The target was the gamma-butyrobetaine hydroxylase-like N-terminal domain-containing protein.

Target sequence: MIPENIILSENKKELTLEYGATKSVMSAEFLRVNSPSAEVKGHSPAQKKTVSGKRAVSINSIELVGNYAIKLIFDDGHATGIYTWQYLKELFNGKDKIWKEYITELRKKGLNRD

Starting antibody Fv, numbered sequentially along each chain: VH: QVQLVQSGAEVKKPGSSVKVSCKASGYVFSIFAISWVRQAPGQGLEWMGRIDPYRDTANYAQKFQGRVTITADKSTSTAYMELSSLRSEDTAVYYCARKLIIPNSGGTLGYWGQGTTVTVSS VL: QSVLTQPPSASGTPGQRVTISCSGSSSNIGSKGVNWYQQLPGTAPKLLIYDNSQRLYGVPDRFSGSKSGTSASLAISGLQSEDEADYYCAALDSRTKTGVFGGGIKLTVL

Co-folded model of the target and the binder:
């Protein structure tokens, strides 16, 4: 499902995808720590990294990749994640659960968002 | 909310140039192409060209090739259309319009500016 | 002389169904999705239908689009007085990669 509109908040910390009347809002931090890049996801689940210290991250710019994805370029220099429309939908649909698991993983590893 | 706000009406002499601005807001400017469409009094819509703001590349209808320049300024989220060597036949309302991200249907213009009237008279 | 051909006018009475045609070629309608625009007097065009038959969010379902070969149609069922407008078909030309419009059709609601 392809969004009709893509909106970046004035402070560049919230990305909104609009699908008719439906909106999906995701923070830059959430998108950053769930980046689909090999750096974050690895090539298998066992290689996945817990990215920390990203509370203040913002999205500097957005590139359309063909007609199937966007690339998010973050102010911490991370620019390798290609977010397909399907992946963006999956992230939004699971947002609360994914975030809770992330916070739990940070705590377990003695890491934090700062 | 997507808005395209165009510059005000212009009266020009034949042989001169006009530059119309289109300030965009309510979306990420760099990822949506902007097209320019004109409509002479009592006539239909005529596609002039388009700009891809991310790549800074423009594409023009053959009729206007050599007379039109379409540009974008990402820092101000503003697109521009400049038409040179104006003739009385260039009297029209000029619209900017933003495309949708719809595969396979390039040139689908989902949001339109209010229009800019350009009158070319001696 | 528009690249896409539309009749100059059409009419109907409230409650009726009208069909508005658009004819093109293999390089435009034959290979690319057709878009339909409504233009009320004194206003900018408004997108109704994209990719042949897809209604933009908020467009009433009494508007429908279809394509066959190099021809396209916009149908309006349950015609209402506010449907009186100019209607334009449009497509991308695959050879030139430029937009093309029909000449427009004035729909009168009697």
């Amino acid at each position: 499902m392809i969004p009709e509109n893509i909106i970046l908040s004035e402070n560049k910390k919230e990305l909104t995808l609009e699908y008719g009347a439906t909106k999906s809002v995701m923070s830059a931090e959430f998108l950053r720590v769930n980046s689909p890049s090999a750096e974050v996801k690895g090539h298998s689940p066992a290689q996945k990294k817990t990215v920390s210290g990203k509370r203040a991250v913002s999205i500097n710019s957005i590139e359309l990749v063909g007609n199937y994805a966007i690339k998010l370029i973050f102010d911490d220099g991370h620019a390798t994640g290609i977010y397909t429309w399907q992946y963006l939908k999956e992230l939004f649909n699971g947002k609360d659960k994914i975030w809770k698991e992330y916070i739990t993983e940070l705590r377990k590893k003695g890491l934090n968002r700062d | 909310q997507v808005q395209l706000v165009q510059s005000g009406a212009e009266v020009k002499k034949p042989g001169s140039s006009v530059k119309v601005s289109c300030k965009a807001s309510g979306y990420v400017f760099s990822i949506f192409a902007i097209s320019w469409v004109r409509q002479a009094p009592g006539q239909g819509l005529e596609w002039m060209g388009r700009i891809d703001p991310y790549r800074d590349t423009a594409n023009y209808a053959q009729k206007f090739q050599g007379r039109v320049t379409i540009t974008a300024d990402k820092s101000t989220s503003t697109a521009y259309m400049e038409l040179s060597s104006l003739r009385s036949e260039d009297t029209a309302v000029y619209y900017c319009a933003r495309k949708l991200i719809i595969p396979n249907s390039g040139g689908t213009l989902g949001y339109w500016g209010q229009g800019t009237t350009v009158t070319v008279s001696s | 002389q528009s690249v896409l051909t539309q009749p100059p006018s059409a009419s109907g009475t409230p409650g009726q169904r009208v069909t508005i045609s658009c004819s093109g070629s293999s390089s435009n309608i034959g290979s690319k999705g057709v878009n339909w625009y409504q233009q009320l007097p004194g206003t900018a065009p408004k997108l109704l239908i994209y990719d042949n038959s897809q209604r933009l969010y908020g467009v009433p379902d009494r508007f429908s689009g279809s394509k066959s070969g190099t021809s396209a149609s916009l149908a309006i069922s349950g015609l209402q007085s506010e449907d009186e407008a100019d209607y334009y078909c449009a497509a991308l030309d695959s050879r030139t990669k430029t937009g093309v419009f029909g000449g427009g059709i004035k729909l009168t609601v009697l």

Every structure and binding effect described here was predicted by computation, not measured.

## Variant 1: heavy L100E + I101Y

Both substitutions fell in CDR-H3, where heavy L100 grazed target E4 and heavy I101 rested against target I2 and W85. Once they were made, the predicted interaction was severely undermined, and the starting design remained the incumbent. No reliable pose emerged, though a glutamate so near target E4 may have been repelled.

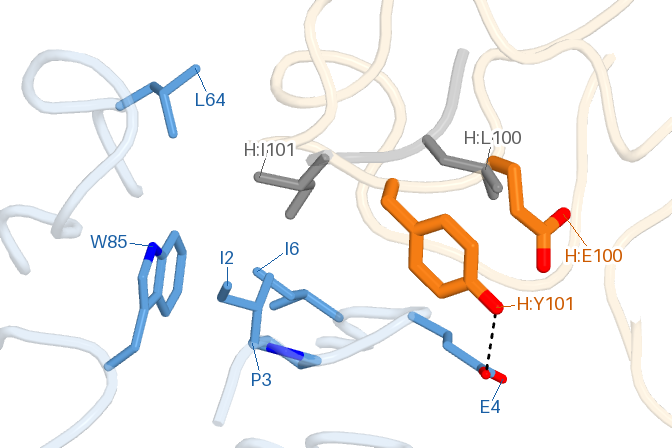
Heavy L100E + I101Y near target I2, E4 and W85, with old side chains gray, new ones orange and target residues blue. These views use one predicted model apiece and draw its polar contacts as dashes; the text counts only contacts that most of the models share.

## Variant 2: heavy S30F + light Y57N

Heavy S30 in CDR-H1 just reached target I62, while light Y57 in CDR-L2 lay over target G20 and A21. The prediction flagged a possible large loss of affinity. The complex could not be modelled with confidence, so crowding by phenylalanine and loss of the tyrosine's flat packing surface both remained conjectures.

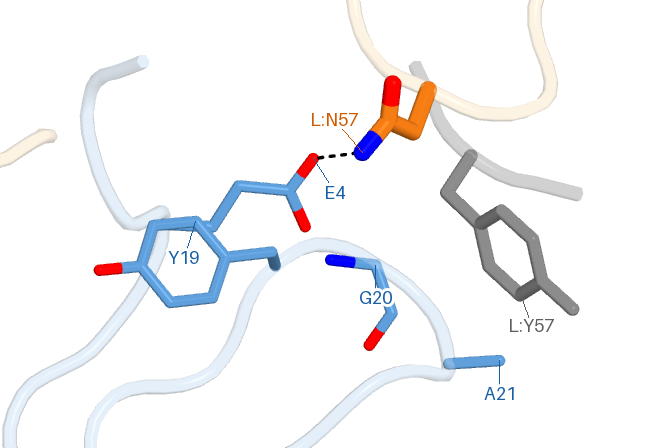
Light Y57N beside target G20 and A21.

## Variant 3: heavy I101Y + P103F

Two aromatics went into CDR-H3, where heavy I101 contacted target I2 and W85, and heavy P103 also met I2. The pair appeared detrimental to predicted binding. Heavy Y101 hydrogen-bonded to target E4, and heavy F103 spread across target I2, L64, N67 and W85. However, heavy I31 lost target I62 and light Y57 lost target G20, suggesting that the bulkier loop shifted the antibody.

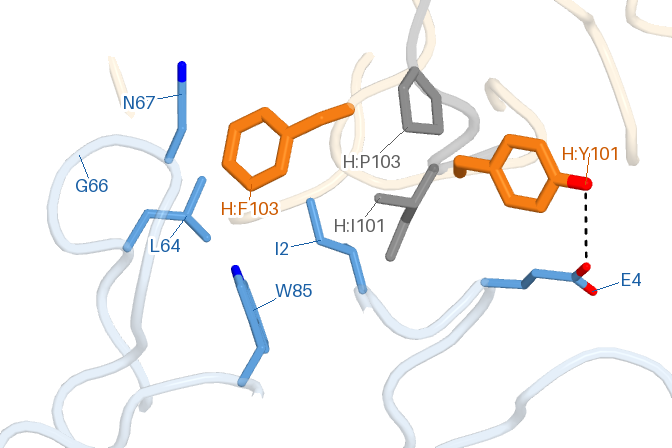
Heavy I101Y + P103F near target I2, E4, L64 and W85, with the old binder laid onto the new pose.

## Variant 4: heavy I31R + R98I

Heavy I31 in CDR-H1 sat against target I6, I62 and E63. Heavy R98 in CDR-H3 hydrogen-bonded to target N5 and the backbone of target E4. On introducing the pair, we saw much looser predicted binding. There was no dependable pose, but an isoleucine side chain cannot supply arginine's hydrogen bonds, and a charge probably sat poorly against two target isoleucines.

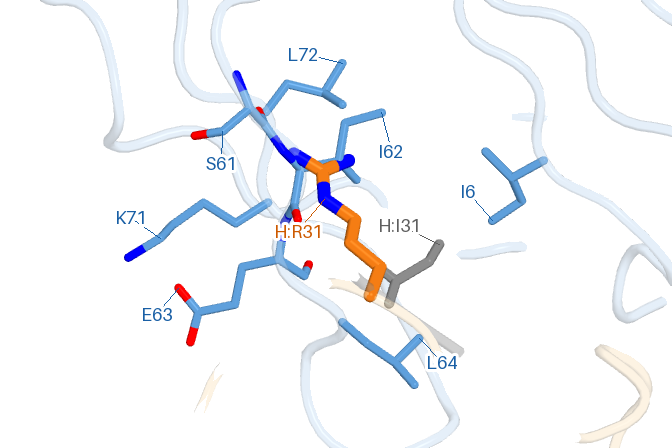
Heavy I31R near target I6, I62 and E63, with the variant laid onto the earlier design's pose.

## Variant 5: heavy G26Q + light Y57R

Heavy G26 in CDR-H1 skimmed target N5 and I7, and light Y57 covered target G20 and A21. Carrying these substitutions, the binder was expected to attach more firmly, and it became the incumbent. Light R57 kept contact with target G20 and formed a salt bridge with target E4, while the heavy Q26 backbone hydrogen-bonded to target N5. The charge pairing plausibly helped, although CDR-H3 contacts also rearranged and neither substitution was tested alone.

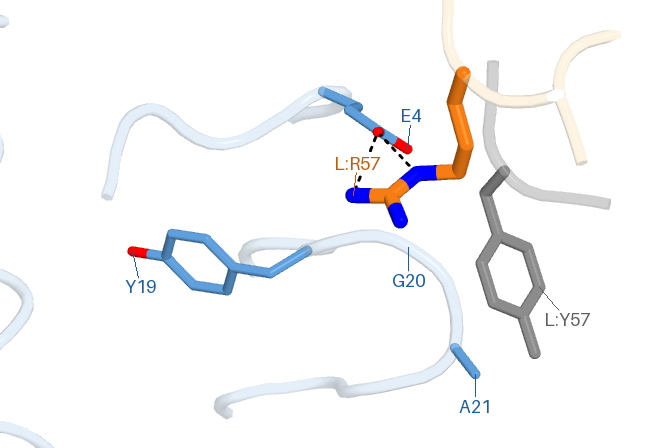
Light Y57R with target E4, G20 and A21.

## Variant 6: heavy Y54R + P103E

In the incumbent, heavy Y54 in CDR-H2 leaned on target E63, and heavy P103 brushed target N67. With the pair in place, the modelled binder fell far short of the incumbent. Heavy R54 hardly engaged target E63 despite their opposite charges. The heavy E103 backbone hydrogen-bonded to target N67, but neighbouring heavy N104 lost its packing against target L64 and its bond to the target G66 backbone, so a disturbed loop may have contributed.

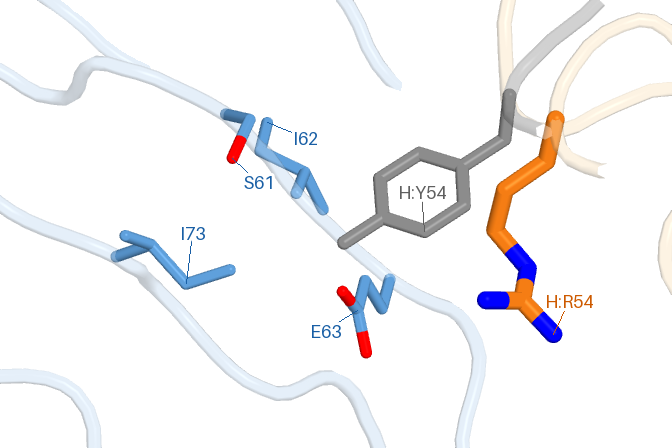
Heavy Y54R near target I62 and E63.

## Variant 7: heavy N104L + light R57K

Heavy N104 in CDR-H3 contacted target L64 and made hydrogen bonds with target G66 and N67. Light R57 held the salt bridge to target E4. Once both were replaced, the predicted interaction was greatly weakened. Heavy L104 touched target G66 and N67 without hydrogen bonding, and light K57 scarcely reached target E4. Losing polar interactions at two sites was the likely cost.

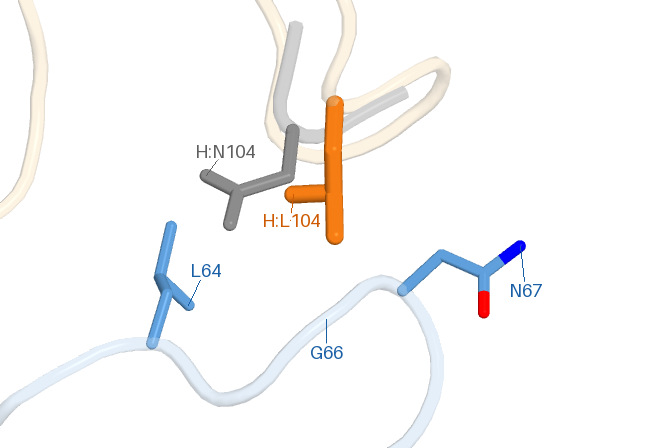
Heavy N104L beside target L64, G66 and N67.

## Variant 8: heavy Q26G + K99E

Heavy Q26, whose backbone bonded to target N5, reverted to glycine, and heavy K99 in CDR-H3, marginally touching target L64, reversed its charge. The prediction flagged a possible affinity gain, and this became the incumbent. Heavy G26 only grazed target I7, and heavy E99 had no consistent target contact. The benefit may have been indirect: heavy S30 gained a hydrogen bond to the target I62 backbone, and heavy F32 settled against target N5 and I6.

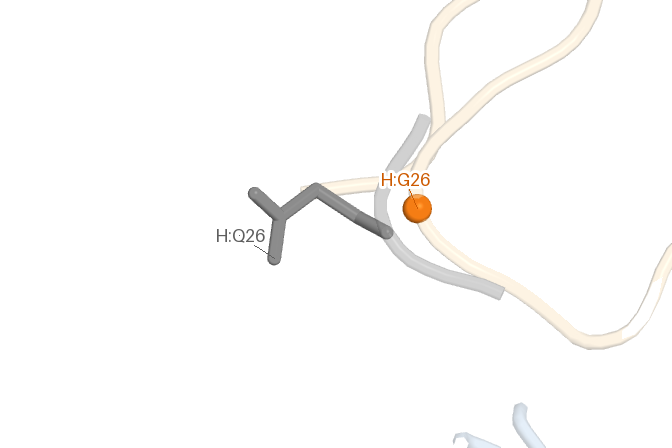
Heavy Q26G, with no target residue close enough to be drawn.

## Variant 9: heavy Y54N + Y111W

Heavy Y54 packed against and hydrogen-bonded to target E63, while heavy Y111, at the end of CDR-H3, just reached target E4. The pair appeared beneficial to predicted binding and was carried forward. Heavy N54 contacted target L64 and hydrogen-bonded to its backbone, and heavy W111 and L100 both packed against target E4. Either the short amide's fit to the backbone or the broader indole surface could have accounted for the gain.

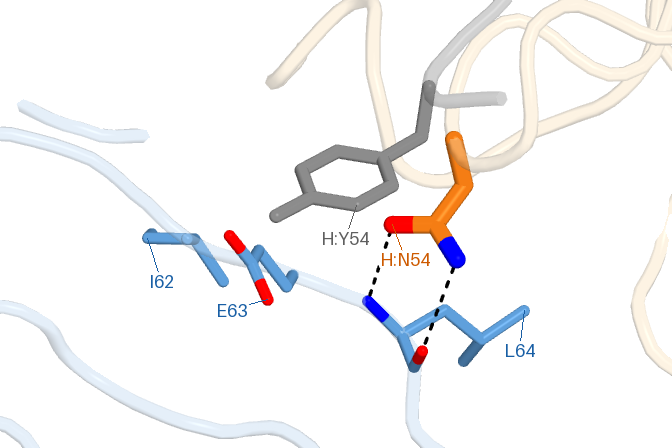
Heavy Y54N alongside target I62, E63 and L64.

## Variant 10: heavy Y27L + I101N

Heavy Y27 in CDR-H1 lightly touched target N5, I6 and I7, and heavy I101 now nestled among target I2, L64 and N67. When the substitutions went in, we saw far looser predicted binding. No trustworthy pose resulted. Asparagine probably suited this largely hydrophobic patch poorly, and the lost aromatic ring may have supported CDR-H1.

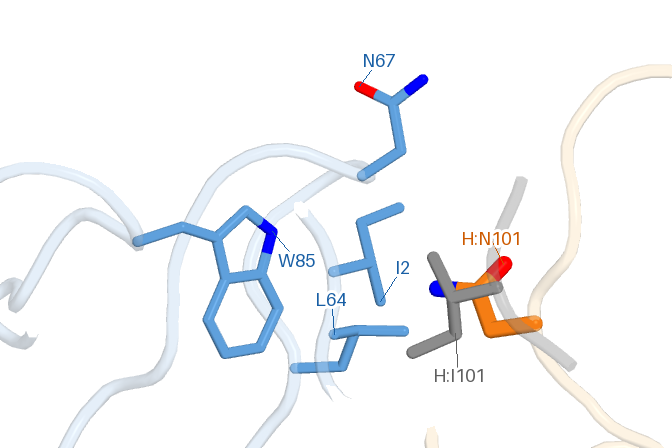
Heavy I101N among target I2, L64, N67 and W85.

## Variant 11: heavy S30T + light Y50R

Heavy S30 hydrogen-bonded to the target I62 backbone, and light Y50, a framework residue, grazed target E4. Carrying the pair, the binder was predicted to attach about as firmly as the incumbent, which stayed. Heavy T30 preserved the bond, as one would expect of another small hydroxyl side chain. Light R50 made no persistent contact, suggesting a peripheral position.

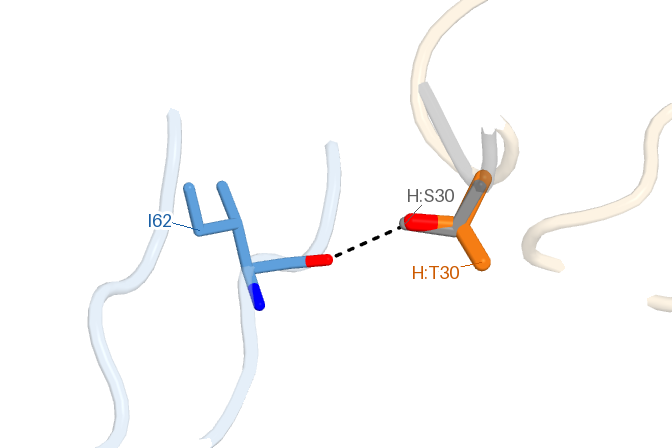
Heavy S30T next to target I62.

## Variant 12: heavy V28W + F32T

In CDR-H1, heavy V28 paired backbone to backbone with target I6 and fitted among target I6, I7, L8 and I62. Heavy F32 lay against target N5 and I6. With both replaced, the modelled binder underperformed the incumbent by a wide margin. Heavy W28 kept the backbone pairing but packed against target L8, S61 and I62, while heavy T32 disengaged. Heavy G26 and S30 lost their hydrogen bonds, suggesting that the redistributed bulk unseated the loop.

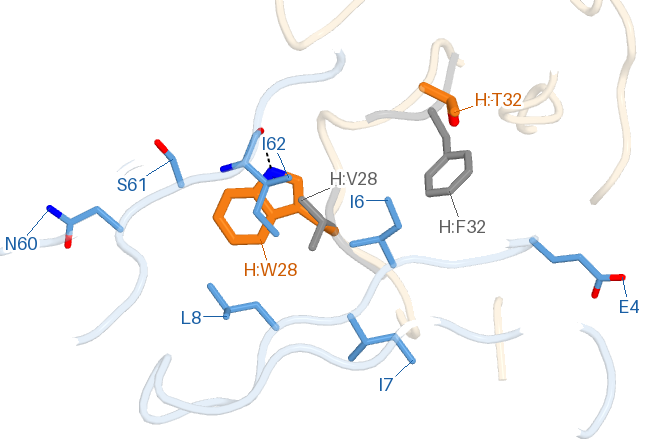
Heavy V28W + F32T near target I6, I7, L8 and I62.

## Variant 13: heavy F32H + N54Q

Heavy F32 contacted target N5 and I6, and heavy N54 bonded to the target L64 backbone. Once these substitutions were made, the predicted interaction was undermined. Heavy Q54 retained the bond, but heavy H32 only brushed target E4 and I6, and heavy G26 and S30 again lost their hydrogen bonds. The smaller, more polar ring was a plausible cause, though the longer amide could not be excluded.

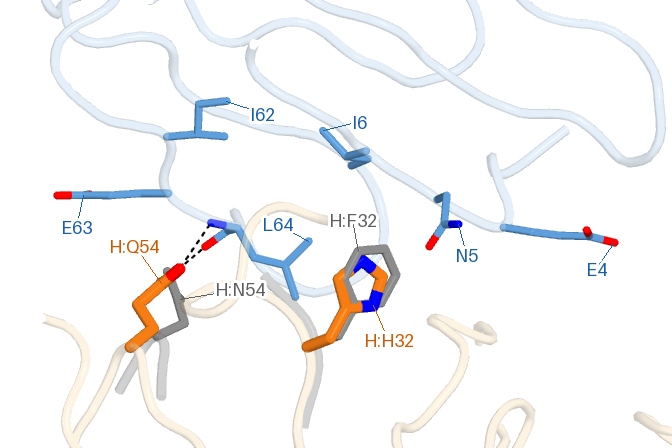
Heavy F32H + N54Q with target N5, I6, E63 and L64.

## Variant 14: heavy S30L + light R57T

Heavy S30 bonded to the target I62 backbone. Light R57 by now rested on target G20 and A21, without its earlier salt bridge. The prediction flagged little or no change in affinity, and the incumbent stayed. Heavy L30 gave up the hydrogen bond, and light T57 still contacted target G20. Neither the hydroxyl nor the positive charge therefore seemed essential in this background.

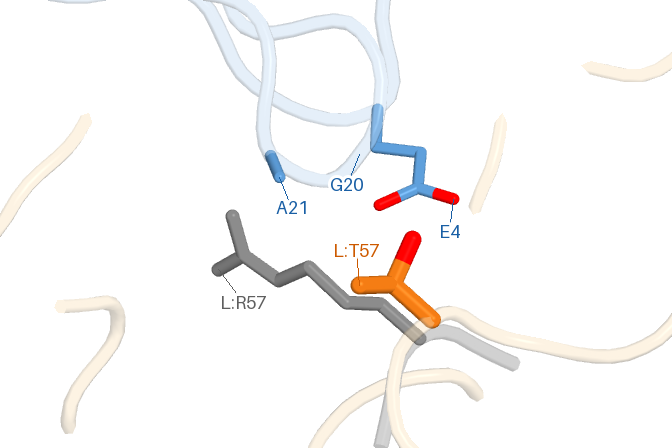
Light R57T near target E4, G20 and A21.

## Variant 15: heavy G26M + Y27H

The heavy G26 backbone hydrogen-bonded to target N5, and heavy Y27 skimmed target N5, I6 and I7. The pair appeared strongly detrimental to predicted binding. Both new residues kept those contacts, which left the loss unexplained. Glycine's backbone freedom or tyrosine's larger ring may have helped to shape CDR-H1.

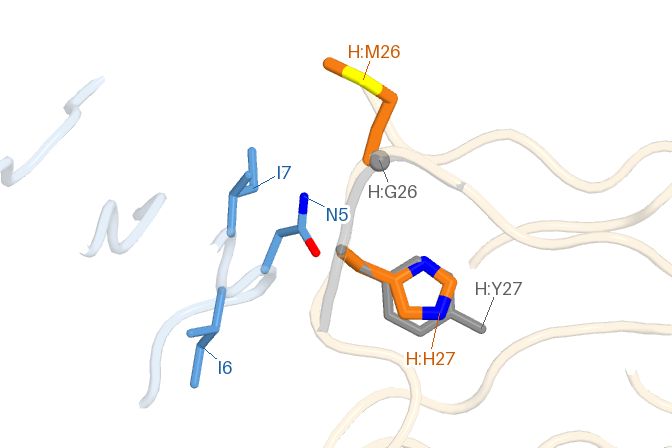
Heavy G26M + Y27H along target N5, I6 and I7.

## Variant 16: heavy Y27F + L100H

Heavy Y27 lay at the fringe of target N5, I6 and I7, and heavy L100 pressed against target E4. On introducing the pair, we saw essentially steady predicted binding, and the incumbent was retained. Heavy F27 made the same light contacts, while heavy H100 eased away from target E4. The tyrosine hydroxyl and the leucine's packing both looked dispensable.

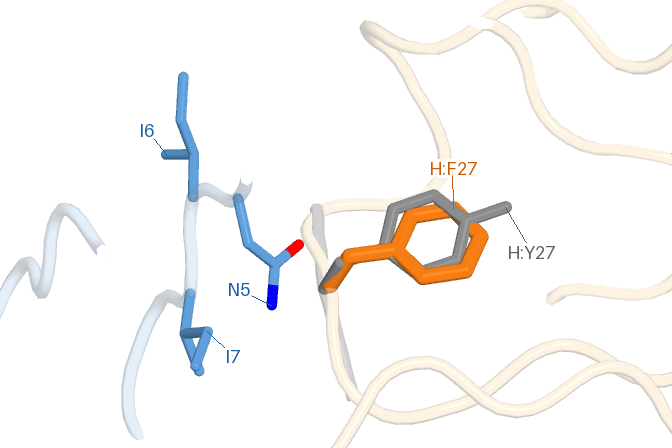
Heavy Y27F beside target N5, I6 and I7.

## Variant 17: heavy V28T + W111Y

Heavy V28 sat among target I6, I7, L8 and I62, and heavy W111 lay against target E4. Carrying these substitutions, the binder was expected to attach far less firmly. Heavy T28 hydrogen-bonded to the backbone of target I6 and L8 but lost valine's packing, and heavy Y111 hardly reached target E4. Polar bonds probably could not replace the hydrophobic fit, although removing the tryptophan may also have mattered.

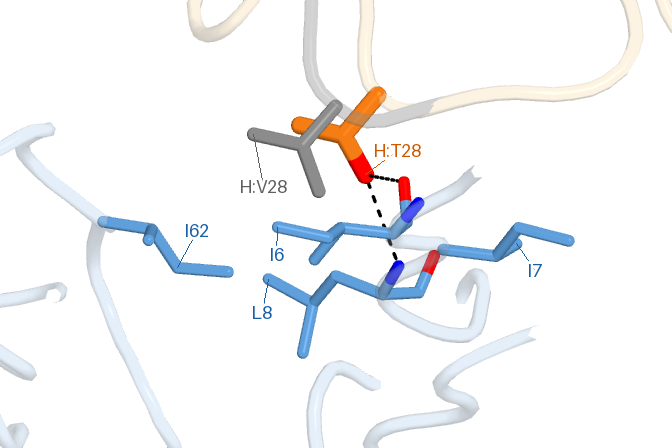
Heavy V28T among target I6, I7, L8 and I62.

## The final design

Variant 9 was the best overall and was predicted to bind far better than the start, with a confidently modelled interface. It carried heavy Y54N + K99E + Y111W and light Y57R.

Final sequence: VH: QVQLVQSGAEVKKPGSSVKVSCKASGYVFSIFAISWVRQAPGQGLEWMGRIDPNRDTANYAQKFQGRVTITADKSTSTAYMELSSLRSEDTAVYYCARELIIPNSGGTLGWWGQGTTVTVSS VL: QSVLTQPPSASGTPGQRVTISCSGSSSNIGSKGVNWYQQLPGTAPKLLIYDNSQRLRGVPDRFSGSKSGTSASLAISGLQSEDEADYYCAALDSRTKTGVFGGGIKLTVL

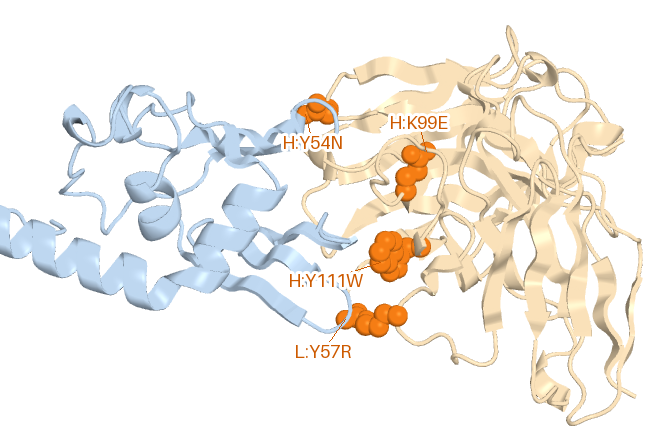
The whole final complex, with the target pale blue, the binder pale orange and side chains that differ from the start as orange spheres.

## What the predictions favored

The heavy chain carried most of the interface, with CDR-H1 paired to the target strand at I6. The predictions favored compact hydrophobic side chains at heavy 28 and 31, against the surface around target I6 and I62, with phenylalanine at heavy 32. Glycine at heavy 26 and tyrosine or phenylalanine at heavy 27 suited this loop.

In CDR-H3, they favored heavy R98 for hydrogen bonds to target E4 and N5, and an aliphatic heavy I101 against target I2 and L64. Predicted gains accompanied a short amide at heavy 54, glutamate at heavy 99, tryptophan at heavy 111 and arginine at light 57, though each arrived with a partner substitution. Heavy 30 and 100 and light 50 and 57 tolerated some replacements.

With the same caution about paired substitutions, the predictions argued against bulky or polar residues at heavy 28 and 101, a charge at heavy 31, smaller polar residues at heavy 32, and replacing heavy R98, P103 or N104. They generally favored keeping the close hydrophobic fit over trading it for new hydrogen bonds.